Side-chain swaps in a minibinder against a DUF2958 domain-containing protein

The starting design is a helical minibinder of 93 residues, and it has no well-defined seat on its target, a DUF2958 domain-containing protein. The structures and binding effects described here may be plausible, but all are computed and none is measured.

Target sequence: MTLFFEDEYDQLLENGRNFNEASDDKPVVKLFMTNTNCCWLISEINPEYPEIAFGLCDLGMGFPELGFVDLNELRQARGFFRVLCRDENFEGAYPISVYAEAARNAQRIVTDEASLKEAAIKLKIS

Starting binder sequence: SPIEDDYLARLVAAFFREKRAQLAEIRAEAGTDDPAERQRLREQLNAIKLAVLEARKFVLKAFPDPDNEIRQILMPQFEEILRTIDELLAQLS

Here is the predicted structure of the unmutated complex.
């Protein structure tokens, strides 16, 4: 089962081909694990390392973190009722750094406009 | 540079920048006497440490040759960040 629609995967690869170190891509896909509080916002996949993505990782422990994601491990469901799914209602509206700041403030990944706008204002000081 | 020409290495460099920024923020707060604040900072440091150790594991898998130039550049930075985390945890103990 694919975790990404073709256009989503193409965007992840396009972000992964971007050599601009200052780039701050919008997340493309939100993944979650059923019957858990685990979810991920995925922003890029390196074409030379297609099993590795980069994103914001929330393992349900109150400390969401930016990091690398092993897509093969994600595709292998953990436990009997834990299935990896994509959130079809997610649309990235801000750079992933804004999502990371909002998540630190909320101690979980959040996607509501109020939280993201507040985080964007805090980061704009930069 | 070898780092700029390897996309995974650039992702790791961005990860280092984020972790260093997080640690600098924690360091600025680490002088607090508030027990609840100290516990919050320890929890943050432990989560950061886990993320760094997992990232280090991914890098070792991506560059399995210990003589690989990119691995030689990245691994000391992982160790320096881990050392900073342990120093802050000791300060907050």

Each variant makes one swap in the template, meaning the best design so far, and is compared with it.

K19A shortens a lysine in the binder's first helix to alanine. With the starting pose uncertain, that lysine has no assignable partners. The variant scores below the template. Its own placement is uncertain too, so the structure offers no explanation.

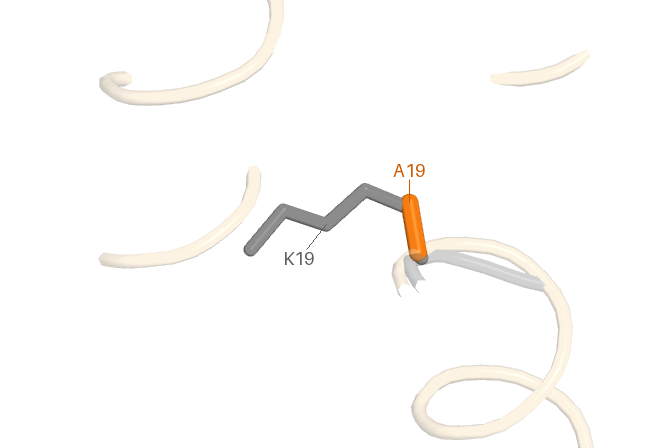
K19A, with the old side chain gray and the new one orange; target residues, blue in other close-ups, are too distant to be drawn. These views use one predicted model apiece and draw its polar contacts as dashes; the text follows the consensus of the predictions, so the two can differ.

K19E reverses the charge of the same lysine. This swap is predicted to be neutral. The binder still has no reliable position, and K19 stays.

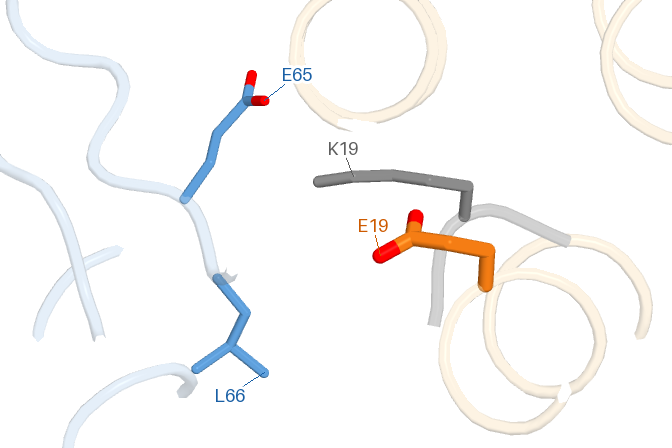
K19E beside target residues E65 and L66.

L8K puts a lysine near the start of helix 1, replacing a leucine whose contacts are likewise undefined. Computed binding goes up, and the variant becomes the template. The binder now settles into a definite pose, with K8 lying against the target's N46 and Y49 and forming a salt bridge to its E48. Lysine probably suits this loop because its methylene groups can pack while its charged tip pairs with the glutamate, which leucine cannot do.

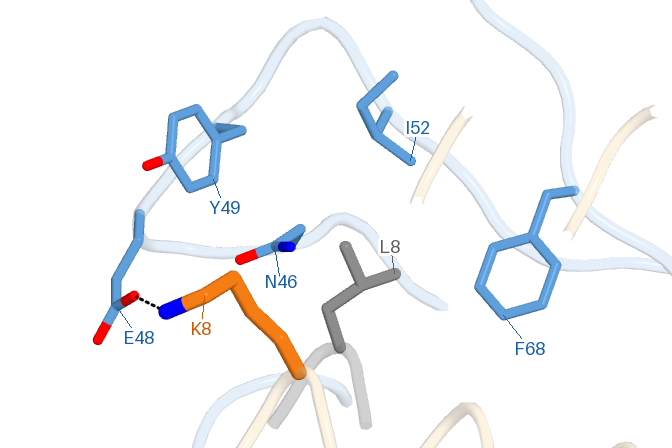
L8K with target residues N46, E48, Y49, I52 and F68.

In helix 2, K57F substitutes phenylalanine for a lysine that only grazes the target's E73. The variant is predicted to bind far worse, and its pose becomes uncertain. So light a contact hardly explains so large a loss, though a positive charge near this acidic part of the target may help even at a distance.

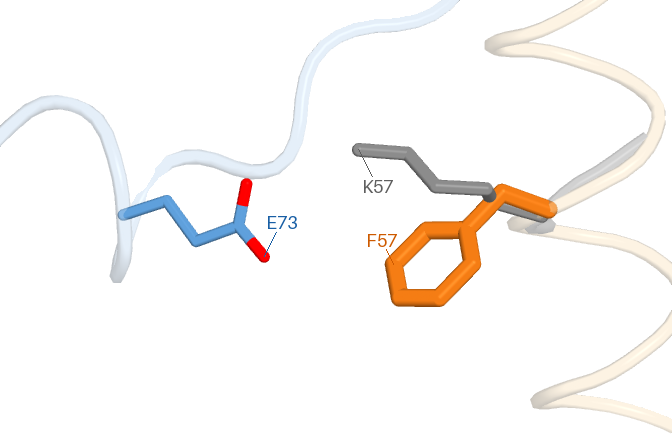
K57F next to target residue E73.

Y7I changes a helix 1 tyrosine that rests against the target's G16, F19, N46 and P47. Computed binding drops sharply. The isoleucine variant cannot be placed reliably. Perhaps a side chain branched close to the backbone fits this end of the helix poorly, while also giving up the ring's contacts.

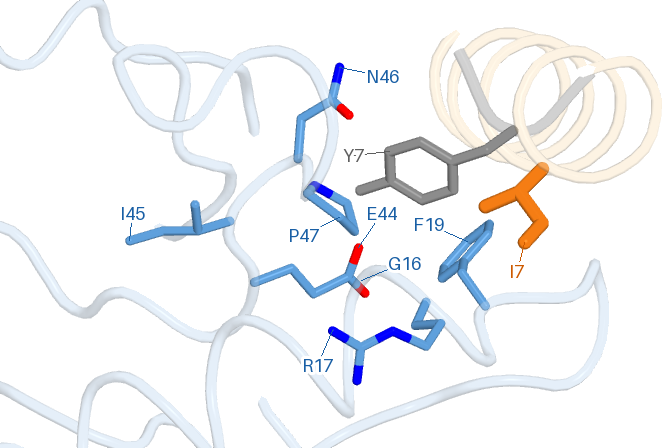
Y7I among target residues including G16, F19, N46 and P47.

A51Y enlarges a helix 2 alanine that just brushes E65 and L66 on a target strand. The predicted effect is negative, and no clear pose remains. A likely reason is that the helix passes too close to the strand to accommodate a tyrosine ring.

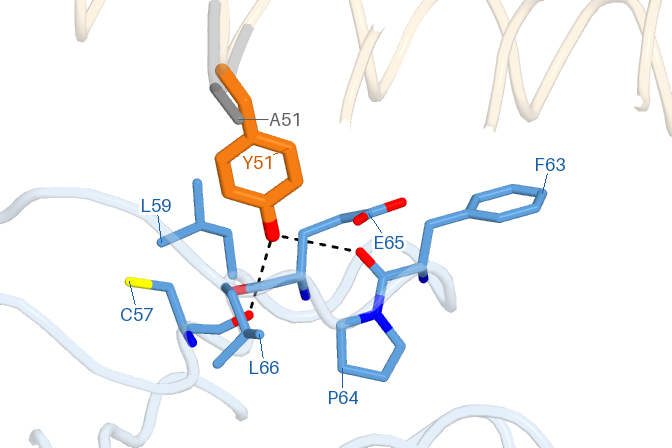
A51Y with nearby target residues, including F63, E65 and L66.

L11R introduces arginine at a helix 1 leucine that sits against three target phenylalanines, F19, F54 and F68. The variant scores far above the template and replaces it. R11 keeps all of that aromatic packing and adds a salt bridge to E44 on a target strand, while the binder's F58 gains contact with the target's Y49. The arginine seems to do two jobs: its long stem and flat guanidinium group stand in for leucine against the rings, and its charge satisfies an acid beside them.

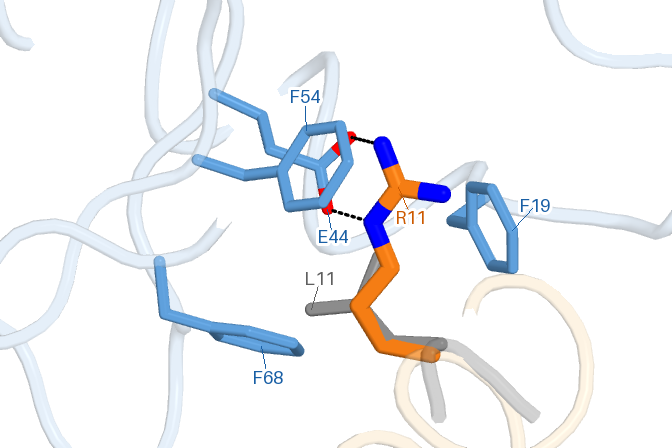
L11R with target residues F19, E44, F54 and F68.

On the template carrying K8 and R11, E54Q removes the charge from a helix 2 glutamate lying near the target's E73, which is also negative. Computed binding is essentially unchanged. The glutamine makes only glancing contact with the target's F68, D70 and E73, and the result suggests that the apparent repulsion costs little.

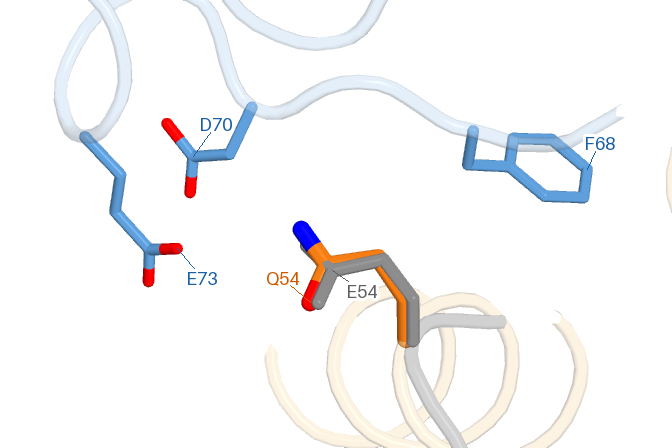
E54Q near target residues F68, D70 and E73.

E43Q makes the same acid-to-amide change earlier in helix 2, where the glutamate leans on the target's loop residue F63. The variant scores level with the template. Glutamine leans on F63 too, so this contact probably depends more on shape than on charge. Neither glutamine swap is kept.

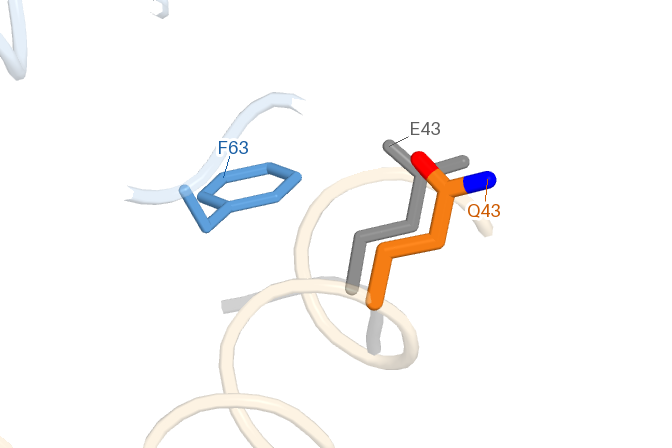
E43Q beside target residue F63.

A55F places a phenylalanine where a helix 2 alanine meets the target's F68. The swap is predicted to be deleterious. The new ring still contacts F68, but the binder's F58 loses that partner and its F15 comes away from the target's G67. New contacts appear, from binder Y7 to target E44 and from binder R10 to the backbone of target R17, yet apparently do not compensate. The extra bulk seems to displace neighbours that already fit.

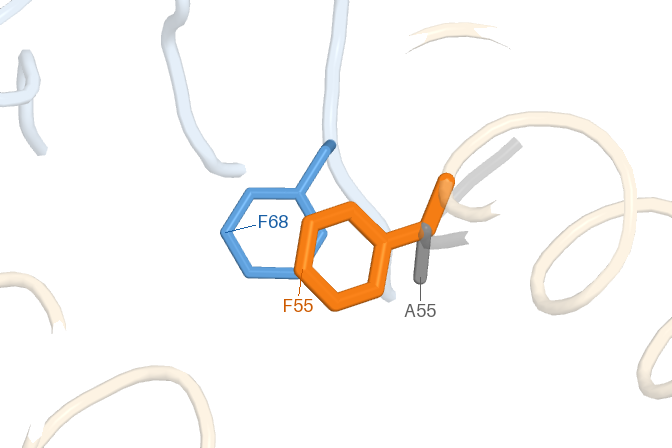
A55F beside target residue F68.

E54S returns to the binder glutamate near the target's E73, this time with a small polar residue. The predicted effect is neutral, and the template keeps E54. Serine forms a hydrogen bond to the backbone of the target's F68, but such a bond may do little more than replace one made to water.

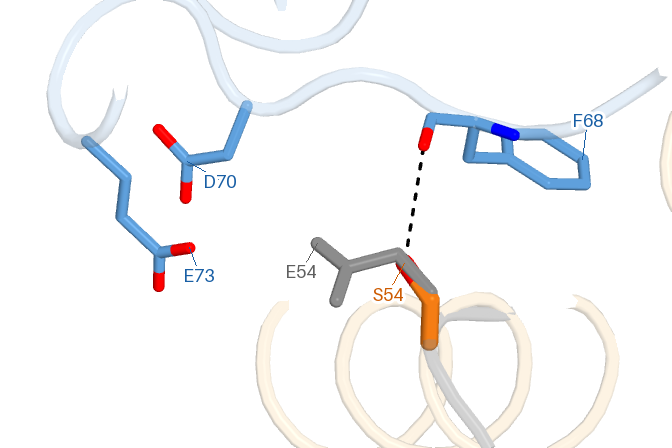
E54S with target residues F68, D70 and E73.

Y7P puts proline in place of the helix 1 tyrosine, which in the current template rests on the target's P47. The variant is predicted to bind better and is carried forward. P7 lies against the target's R17, and the neighbouring binder K8 regains its packing on the target's N46. Proline is often comfortable in the first turn of a helix, so it may steady this end and help position the lysine. Set beside Y7I, made on an earlier template, the result suggests that an aromatic ring is not itself required here.

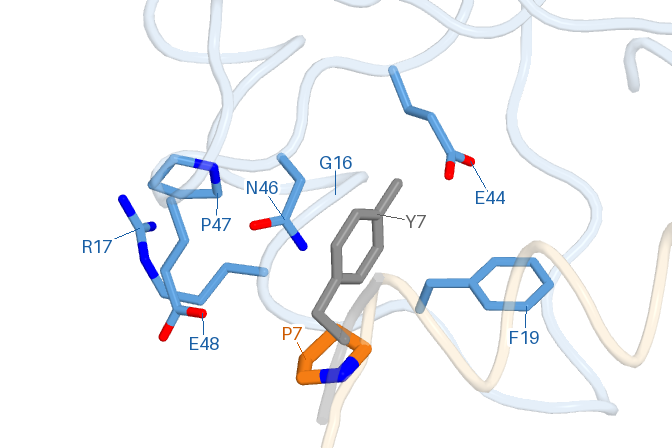
Y7P among target residues including R17, N46, P47 and E48.

The template now holds P7, K8 and R11. F15L trims a helix 1 phenylalanine that covers G67 and F68 on the target's strand. Computed binding holds about steady, and the swap is not adopted. Leucine keeps contact with F68 and meets the target's F54 in place of G67, so either hydrophobic side chain appears to serve.

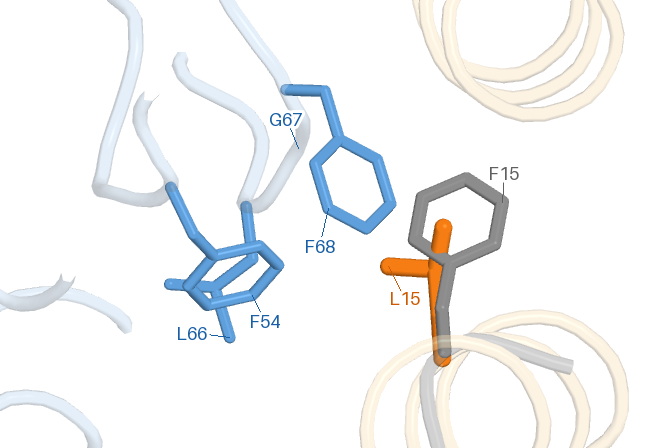
F15L with target residues F54, L66, G67 and F68.

A55I tries a branched aliphatic residue at the binder alanine facing the target's F68. This variant scores far below the template. Isoleucine still touches F68, but the binder's F15 loses both G67 and F68, and its K19 loses a hydrogen bond to the backbone of the target's L66. As with phenylalanine, added volume at position 55 costs contacts elsewhere, presumably by propping the binder away from the strand.

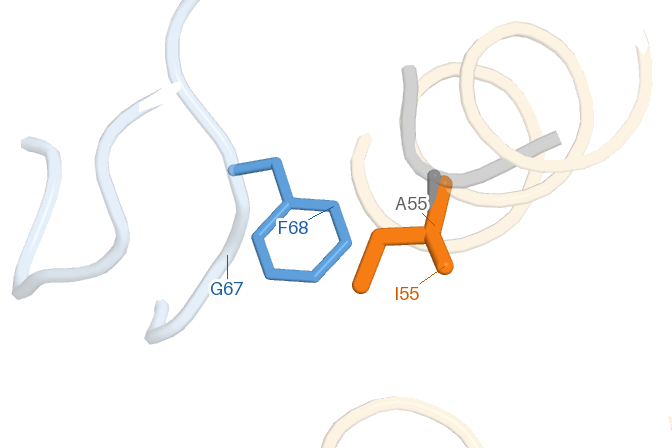
A55I next to target residues G67 and F68.

K8E reverses the charge of the binder lysine that lies along the target's N46 and pairs with its E48. The predicted effect is strongly negative, and the binder no longer has a definite pose. In the template's arrangement, glutamate would face another acid, probably turning an attraction into a repulsion.

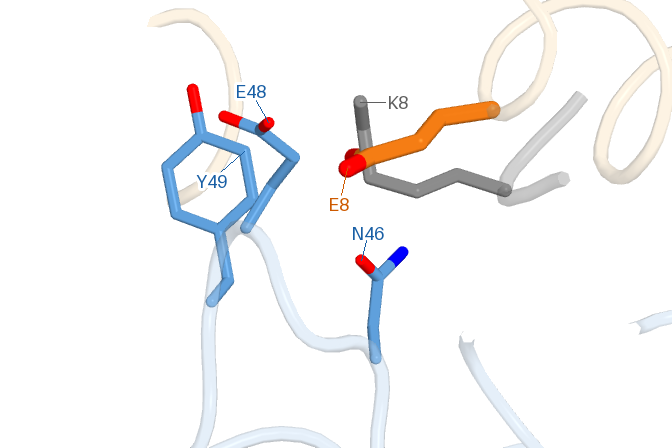
K8E with target residues N46, E48 and Y49.

K8P replaces that same partner of N46 and E48 with a proline, directly after the binder's P7. Computed binding falls steeply, and the placement is again unresolved. Proline has neither the reach nor the charge for the salt bridge, and consecutive prolines may also distort the start of the helix.

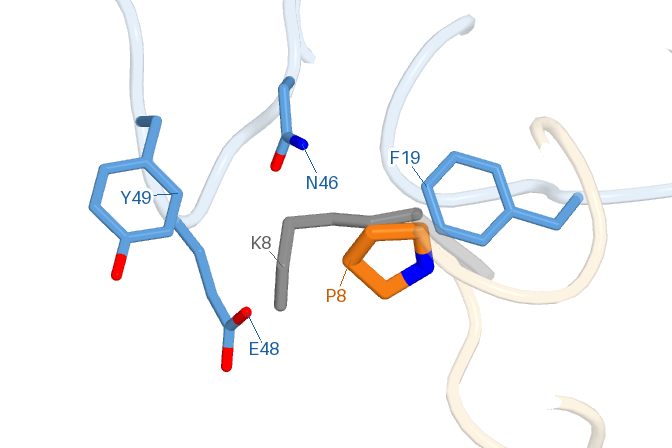
K8P with target residues F19, N46, E48 and Y49.

I48F exchanges a helix 2 isoleucine, in marginal contact with the target's E65, for phenylalanine. The variant is predicted to bind worse. The ring packs more fully against E65, and the binder's E54 picks up the target's F68, so the contacts alone do not account for the loss. One possibility is that covering a carboxylate with a nonpolar ring deprives it of water.

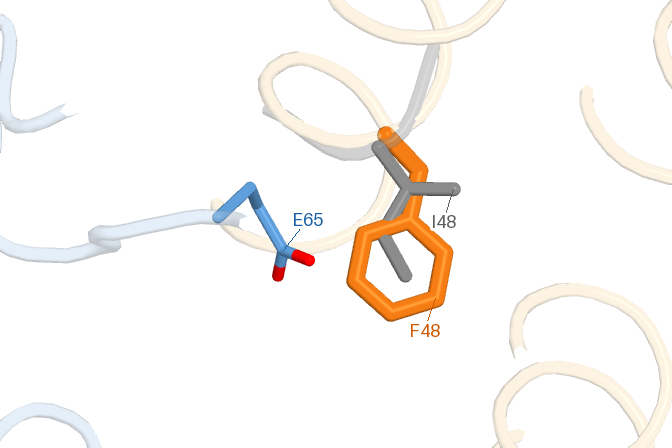
I48F beside target residue E65.

E54Y brings a large aromatic residue to the binder glutamate near the target's E73. Computed binding goes down. The tyrosine only skims the target's F68 and E73, while the binder's A47 loses contact with the target's F63. Since glutamine and serine are tolerated on the preceding template, bulk is a likelier cause than loss of the charge.

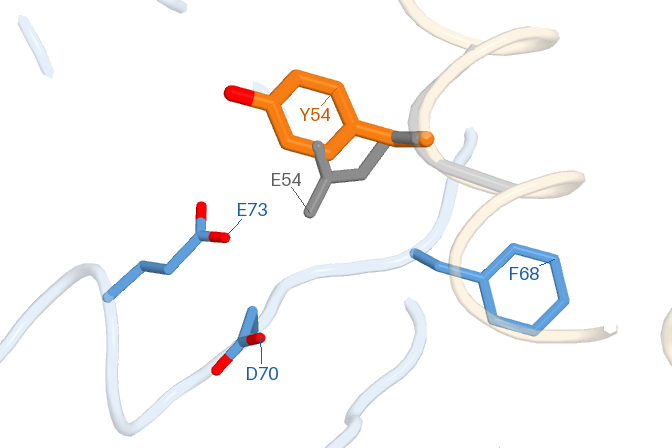
E54Y near target residues F68, D70 and E73.

K8L restores the original leucine in place of the lysine that contacts the target's N46 and E48. The swap is predicted to be strongly deleterious, and it leaves the pose undetermined. Even with P7 and R11 present, the modelled interface depends on this lysine, most likely through its salt bridge.

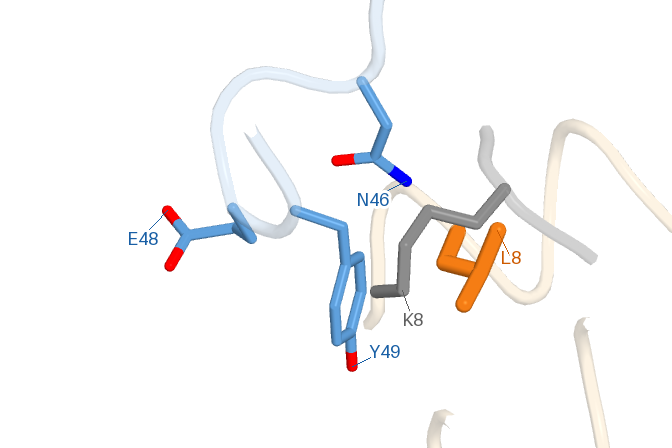
K8L with target residues N46, E48 and Y49.

The best design overall carries Y7P, L8K and L11R, and it is predicted to bind far better than the starting design, with a well-defined interface.

Final binder sequence: SPIEDDPKARRVAAFFREKRAQLAEIRAEAGTDDPAERQRLREQLNAIKLAVLEARKFVLKAFPDPDNEIRQILMPQFEEILRTIDELLAQLS

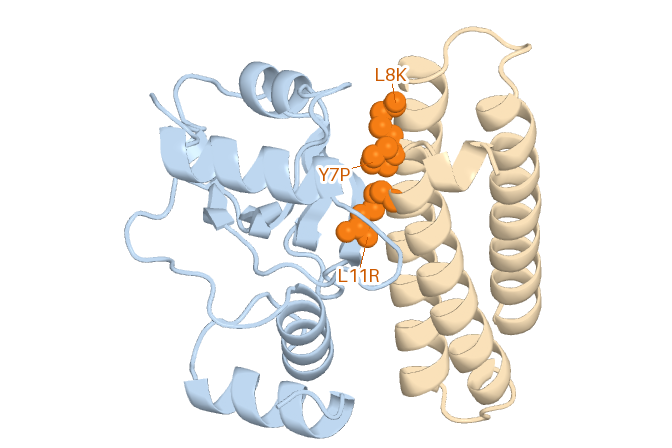
The whole final complex, with the target pale blue, the binder pale orange and the side chains changed by Y7P, L8K and L11R as orange spheres.

This target presents an aromatic surface bordered by acids, and the predictions favor a binder that packs against the rings while reaching the acids with long, positive side chains. The clearest cases are in helix 1: lysine at position 8 for the target's E48, and arginine at 11, which crosses the target's F19, F54 and F68 and pairs with its E44. Proline is the preferred residue of those tried at binder position 7, and position 15 accepts phenylalanine or leucine against the target's F68.

The final model continues the pattern around the rim. Binder R17 pairs with target E21, binder K19 with target E65, binder K57 with target E73, and binder K61 with target D70 and E73. In helix 2, F58 covers the target's Y49, I52 and F68, while R40, E43, Q44 and A47 gather around the target's F63. Most of these roles rest on the model alone, without a swap to test them.

The predictions favor keeping alanine at binder positions 51 and 55, where room appears tight, and show no benefit from simply neutralizing the glutamates at 43 or 54. They argue against giving up the lysine at 8, against isoleucine at 7 or 55, and against the aromatic residues tried at 48, 51, 54, 55 and 57. On this surface, computed binding responds better to a well-placed positive charge than to extra bulk along helix 2.